Engineer: The target is a 2'-5' RNA ligase superfamily protein from Curtobacterium sp. 9128.

Target sequence: MERLVVVGTPERLPASVDRANWPVHVTVLPNFVVDGPAVAAVTSIVREAAQLQSAFGVDLGPPAMFGPRRDIPVLLAEHPVFHALHGSLSGSVEPLSGFRPDHVEFWGTRYRPHATIVPGAQSAGARQISITNLAVASLAGPQARVLVNCQLAARS

Starting minibinder: NDDSEDEDLPGYISDEALFLATLEYKRKSPELYRIALEALRRRRERYKRRGSPRYGAIDRYWREVLR

Structure prediction before any mutation:
């Protein structure tokens, strides 16, 4: 069993990421598990999706509180591309062996793209990010292990 | 008092990272400061009410932000 996440990012992620201190990102597939043999299928699915998707800009805001205790401050990152990617990728990974989302309440029609408010990421004038990369990461401990970085197609 | 799976929540940020973000936005962004400070306040109140081992650290963060 491998726990995975798929994120969109402005730049490639390093091979190891501290889960308590992610670089700026927007989650595309929230945490889910698959059986170990299916991990290669996930990375291939995401790589293929990245080849077909142009890089895009997303406006950040308004702020909101996430989590069951409403204490995770985020900026909403609504953009049709995130919803299209979530719909396509979720449909492709759901049939894979051992598939289960960690939290059904954040999957599918309840998916809300967002960026957590983190140190060093925002200023009053920086309300837009450019998404150029999709990454798949394995969540086995306090460090996320980045399995692939897949550059999106050049903007047209 | 079950905060053990917070790292798996969408958008998760640690207490320390939230503290650092709050300090930064106190200077740089009133809008982001307000929401980050409120998140810090909510965590502090919950940890105190529930007797969380995290209360000592979050209370220190709170006091430092308001210094």
């Amino acid at each position: 069993m491998e726990r995975l996440v798929v994120v969109g990012t402005p730049e490639r992620l390093p091979a190891s990421v501290d889960r308590a201190n992610w670089p700026v990102h927007v989650t595309v597939l929230p945490n889910f598990v698959v059986d170990g043999p299916a991990v290669a299928a996930v990375t291939s699915i995401v790589r293929e999706a990245a080849q077909l998707q142009s890089a895009f800009g997303v406006d950040l805001g308004p702020p909101a509180m996430f989590g069951p205790r409403r204490d995770i401050p985020v900026l909403l990152a609504e953009h049709p591309v995130f919803h299209a990617l979530h719909g396509s990728l979720s449909g492709s990974v759901e049939p894979l062996s051992g598939f289960r989302p960690d939290h059904v309440e954040f999957w599918g029609t309840r998916y809300r793209p967002h960026a957590t408010i983190v140190p060093g990421a925002q200023s009053a004038g920086a309300r837009q990010i450019s998404i150029t990369n999709l990454a798949v990461a394995s969540l086995a401990g306090p460090q996320a292990r980045v399995l692939v970085n897949c550059q999106l197609a050049a903007r047209s | 008092n079950d905060d053990s799976e917070d790292e798996d929540l969408p958008g998760y940020i640690s207490d320390e990272a939230l503290f650092l973000a709050t300090l930064e936005y106190k200077r740089k962004s009133p809008e982001l400061y307000r929401i980050a400070l409120e998140a810090l306040r909510r965590r502090r109140e919950r940890y105190k009410r529930r007797g969380s081992p995290r209360y000592g650290a979050i209370d220190r963060y709170w006091r430092e932000v308001l210094r």

Analyst: All structures and binding effects here are computed predictions, not measurements.

Engineer: Binder L18 rests on target P73, which binder A36 only grazes. If built, would L18W/A36F bind better than the starting design?

Analyst: Probably not; it is predicted to fall far short. No reliable pose emerges, so the new contacts are unknown. Two aromatics may crowd P73.

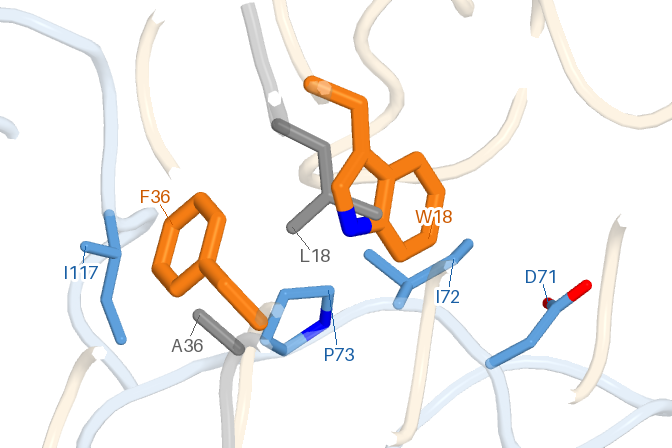
L18W/A36F near target P73 and I117, with old side chains gray, new ones orange and target residues blue. These views use one predicted model apiece and draw its polar contacts as dashes; a bond that most other predictions lack is treated as absent in the text.

Engineer: Take A36V alone, at that same glancing contact. Is it affinity-enhancing, affinity-reducing or neutral?

Analyst: Affinity-enhancing, by prediction, and it becomes the baseline. Valine packs against target P73 and I117, probably filling a hydrophobic gap that alanine leaves open.

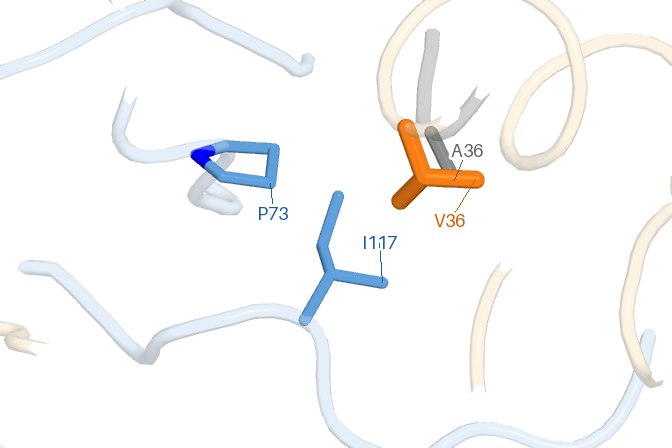
A36V beside target P73 and I117.

Engineer: Binder E24 touches target P119 and hydrogen-bonds to G120's backbone, while binder L32 contacts target Q122. What does E24D/L32K do?

Analyst: It sharply impairs predicted binding. Aspartate hardly reaches G120, lysine lies against target L75, and binder Y25 loses its hydrogen bonds to Q122. The shorter reach or a charge beside leucine could be responsible.

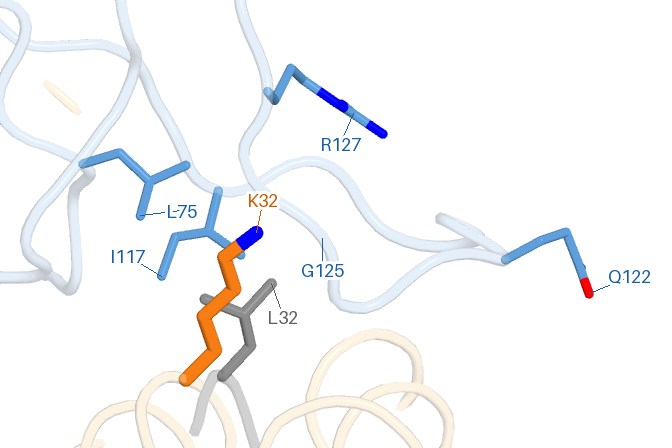
L32K among target L75, I117, Q122 and R127.

Engineer: Binder L20 sits on target P119. Binder R42 contacts target M65 and R70, bonding to the latter's backbone. Does L20F/R42K affect binding?

Analyst: It seems to: modelled binding weakens greatly. Phenylalanine keeps P119 and lysine keeps the bond, but lysine trades its packing for target D71. Binder G11, I13 and L18 also lose contacts, suggesting a shifted fit that I can't pin on either swap.

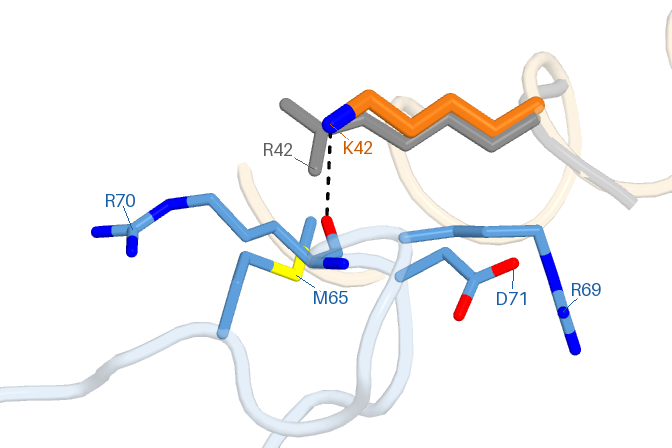
R42K near target M65, R70 and D71.

Engineer: Binder K28 has no lasting contact, and V36 meets target P73 and I117. Is K28L/V36A a weaker or stronger partner?

Analyst: Much weaker, the prediction suggests. Leucine only brushes target A124, and alanine gives up valine's packing. That fits the earlier A36V result, though K28L may contribute.

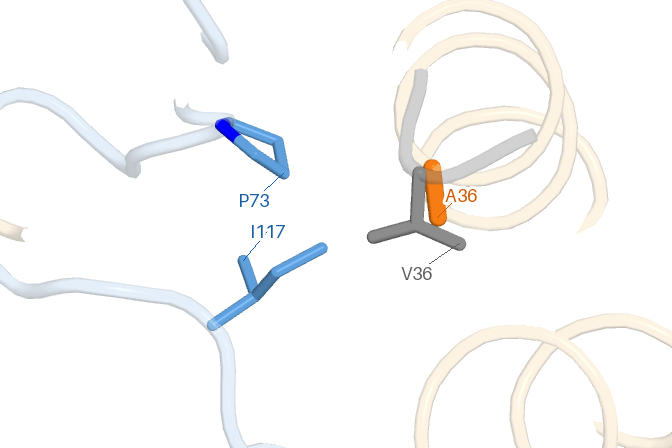
V36A beside target P73 and I117.

Engineer: Binder D8 forms a salt bridge with target R19 and a backbone bond to target N31, near the like-charged D102. Binder I13 lies against target T116 and V118. Would D8S/I13A beat the baseline?

Analyst: Probably not; predicted binding is far poorer. Serine bonds to target H103 instead, and alanine scarcely reaches T116 or V118. Losing either the charge pair or the nonpolar bulk could explain it.

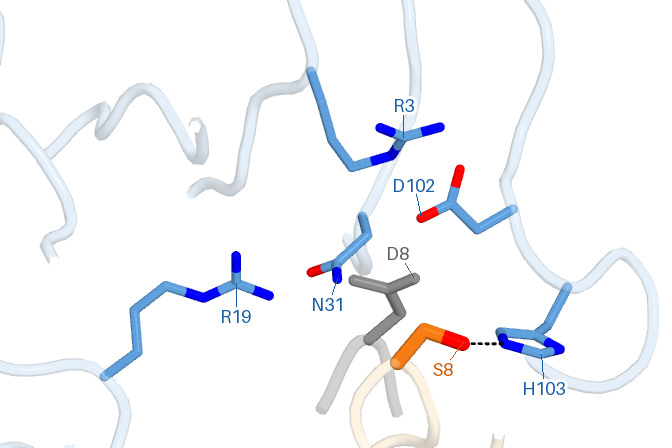
D8S among target R19, N31, D102 and H103.

Engineer: Binder G11 makes a backbone bond to target T116, and binder I35 covers target P63, A64, M65 and P73. How would you classify G11M/I35Y?

Analyst: Predicted neutral, so the baseline stays. Methionine keeps the bond and adds packing on target I72, F106 and H114. However, tyrosine loses P73, and binder L9 and P10 lose I72 and F106, respectively. Gains and losses may cancel.

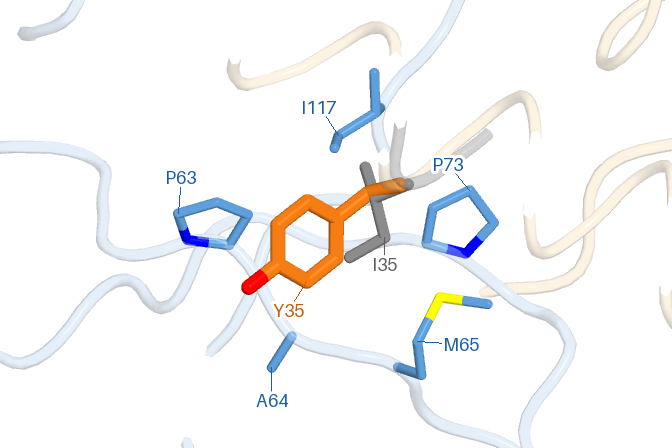
I35Y near target P63, A64, M65 and P73.

Engineer: Binder P10 leans on target F106, while binder S29 touches nothing consistently. What does P10S/S29D do?

Analyst: It enhances predicted binding and becomes the baseline. Serine contacts target W22 and hydrogen-bonds to target T27 and, through its backbone, H25. Aspartate forms a salt bridge with target R127. Both additions plausibly help, but this variant can't separate them.

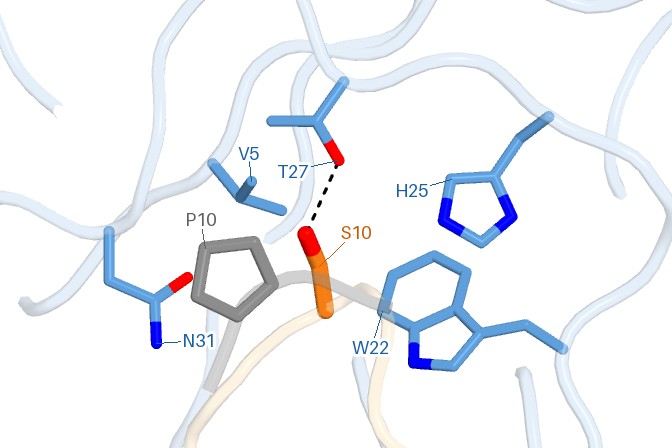
P10S near target W22, H25 and T27, with the old binder overlaid on the new pose.

Engineer: Binder D8 pairs with target R19 and makes backbone bonds to R19 and N31. Binder D29 pairs with target R127. Does D8F/D29N affect binding?

Analyst: It seems to: computed binding weakens. Phenylalanine keeps the backbone bonds and packs on R19, while asparagine just skims target Q122. Both salt bridges vanish, as does binder E31's to R127, so lost charge pairing is a likely cause.

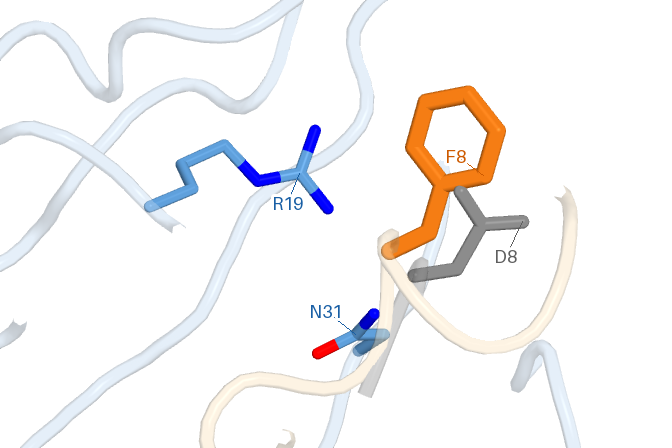
D8F beside target R19 and N31.

Engineer: Binder S10 engages target W22, H25 and T27, and binder V36 engages target P73 and I117. Is S10P/V36A weaker or stronger?

Analyst: Weaker, as modelled. Proline returns to target F106 without serine's hydrogen bonds, and alanine again makes little contact. Either reversal could cost binding.

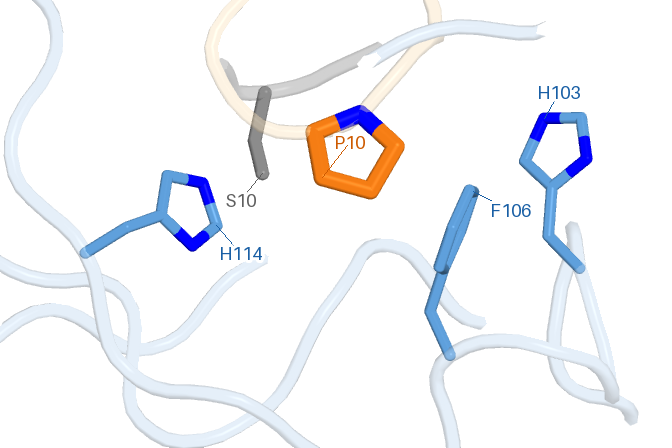
S10P near target H103, F106 and H114, with the old binder overlaid on the new pose.

Engineer: Binder V36 touches target P73 and I117. Binder R43 holds target D71 through packing, a salt bridge and a bond to its backbone. Would V36I/R43K outdo the baseline?

Analyst: Probably not; it is expected to trail badly. Isoleucine keeps only P73, and lysine merely rests on D71. Arginine's broad guanidinium group may be needed there, or isoleucine may fit poorly.

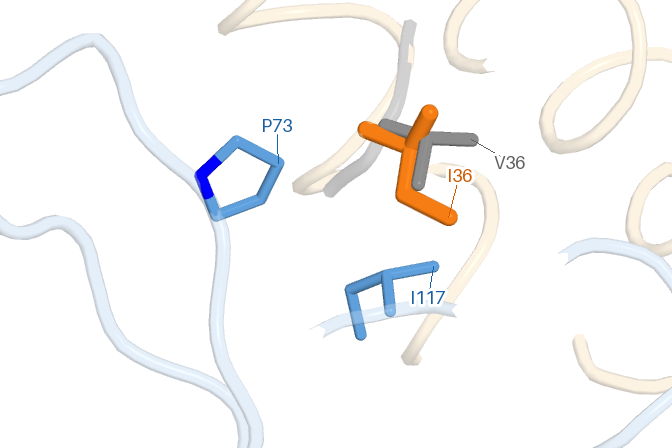
V36I beside target P73 and I117.

Engineer: How would you classify S10P alone, replacing the serine that meets target W22, H25 and T27?

Analyst: Affinity-reducing, by prediction. Proline regains target F106 but loses both hydrogen bonds. With binder D29 still present, this isolates serine's advantage, probably because proline has neither a hydroxyl nor a backbone NH.

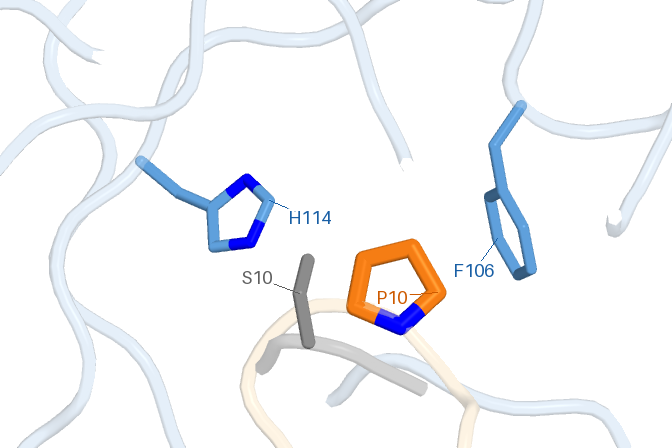
S10P near target F106 and H114, with the old binder overlaid on the new pose.

Engineer: Binder L32 contacts target L75, Q122 and R127, and binder R43 grips target D71. What does L32I/R43F do?

Analyst: It severely impairs modelled binding. Isoleucine touches target L75 and I117, while phenylalanine lies on target D71 and I72 without polar bonds. Both variants replacing R43 lose that salt bridge and fare badly, which implicates it, though each carries another swap.

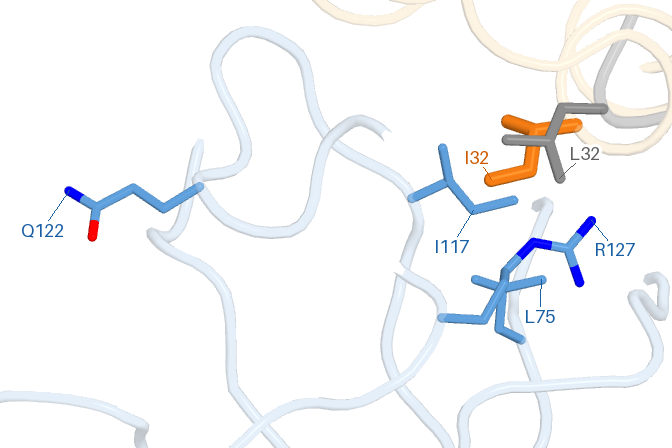
L32I among target L75, I117, Q122 and R127.

Engineer: Binder L20 packs against target P119. Does L20R affect binding?

Analyst: It doesn't appear to in the prediction, so leucine stays. Arginine also rests on P119, presumably using its nonpolar stem. This tolerance hints that R42K was the costlier half of L20F/R42K, though phenylalanine could behave differently.

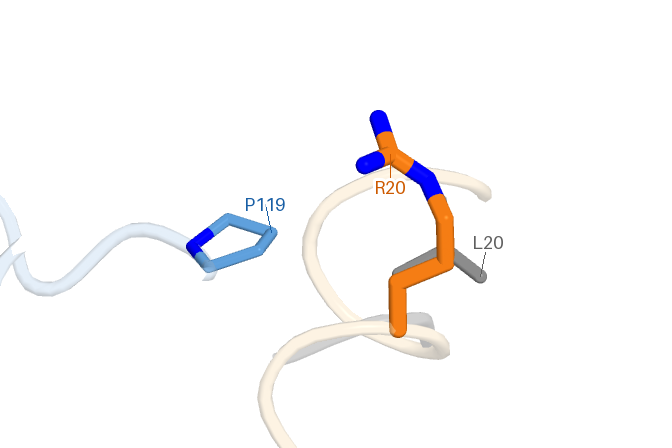
L20R beside target P119.

Engineer: Binder E38 lies against target M65. Is E38D a weaker or stronger partner?

Analyst: Apparently neither, as computed, and glutamate stays. Aspartate still reaches M65, so the extra length seems unimportant.

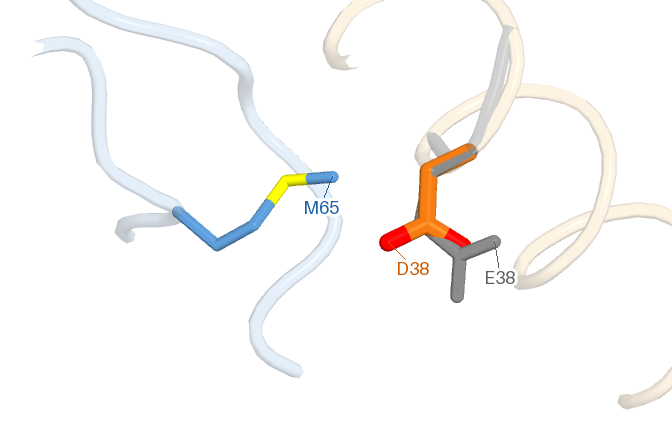
E38D beside target M65.

Engineer: Binder G11 has its backbone bond to target T116, and binder S14 lightly touches target A20. Would G11Y/S14G beat the baseline?

Analyst: Most likely, yes; predicted binding improves, and both swaps are kept. Tyrosine retains the bond and nestles against target F66, G67, I72, F106 and H114. Glycine gains a backbone-to-backbone bond with A20. The ring may fill this pocket more fully than methionine did, while glycine may let the loop settle closer. Neither swap is isolated.

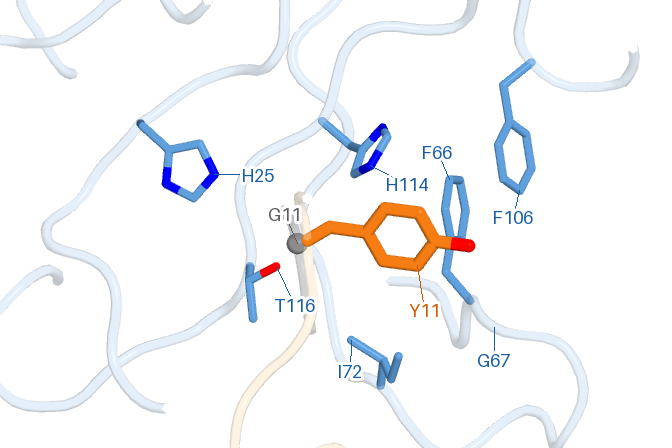
G11Y among target F66, G67, I72, F106, H114 and T116.

Engineer: Which design is best overall?

Analyst: The one carrying P10S/G11Y/S14G/S29D/A36V. It is predicted to bind far better than the start, with a confidently modelled interface.

Its sequence: NDDSEDEDLSYYIGDEALFLATLEYKRKDPELYRIVLEALRRRRERYKRRGSPRYGAIDRYWREVLR

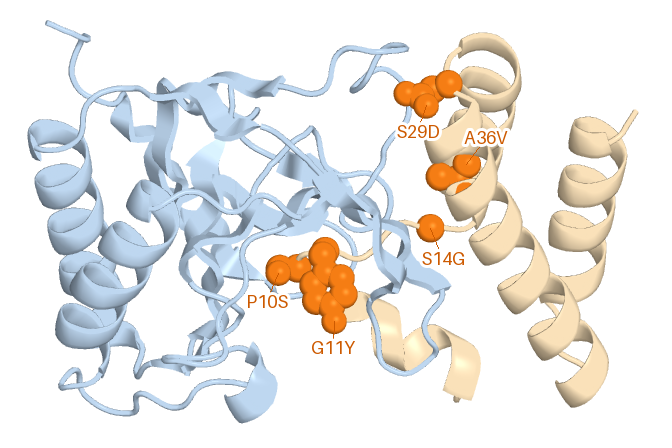
The final complex, with the target pale blue, the binder pale orange and side chains changed from the start as orange spheres.

Engineer: What does this target want from a binder?

Analyst: In the binder's loop, the predictions favor serine at 10 for hydrogen bonds to target H25 and T27. They also favor tyrosine at 11, in the pocket by target F106, together with glycine at 14. On the third helix they favor valine at 36 against target P73 and I117. Those two single positions, 10 and 36, have the clearest support.

Evidence from paired swaps favors acids at binder 8 and 29 facing target R19 and R127, arginines at 42 and 43 by target R70 and D71, and keeping binder I13, E24 and L32. Binder 20 tolerates arginine, and 38 aspartate. The predictions argue against proline at 10, alanine at 36 and aromatics at both 18 and 36, and suggest caution about giving up those salt bridges.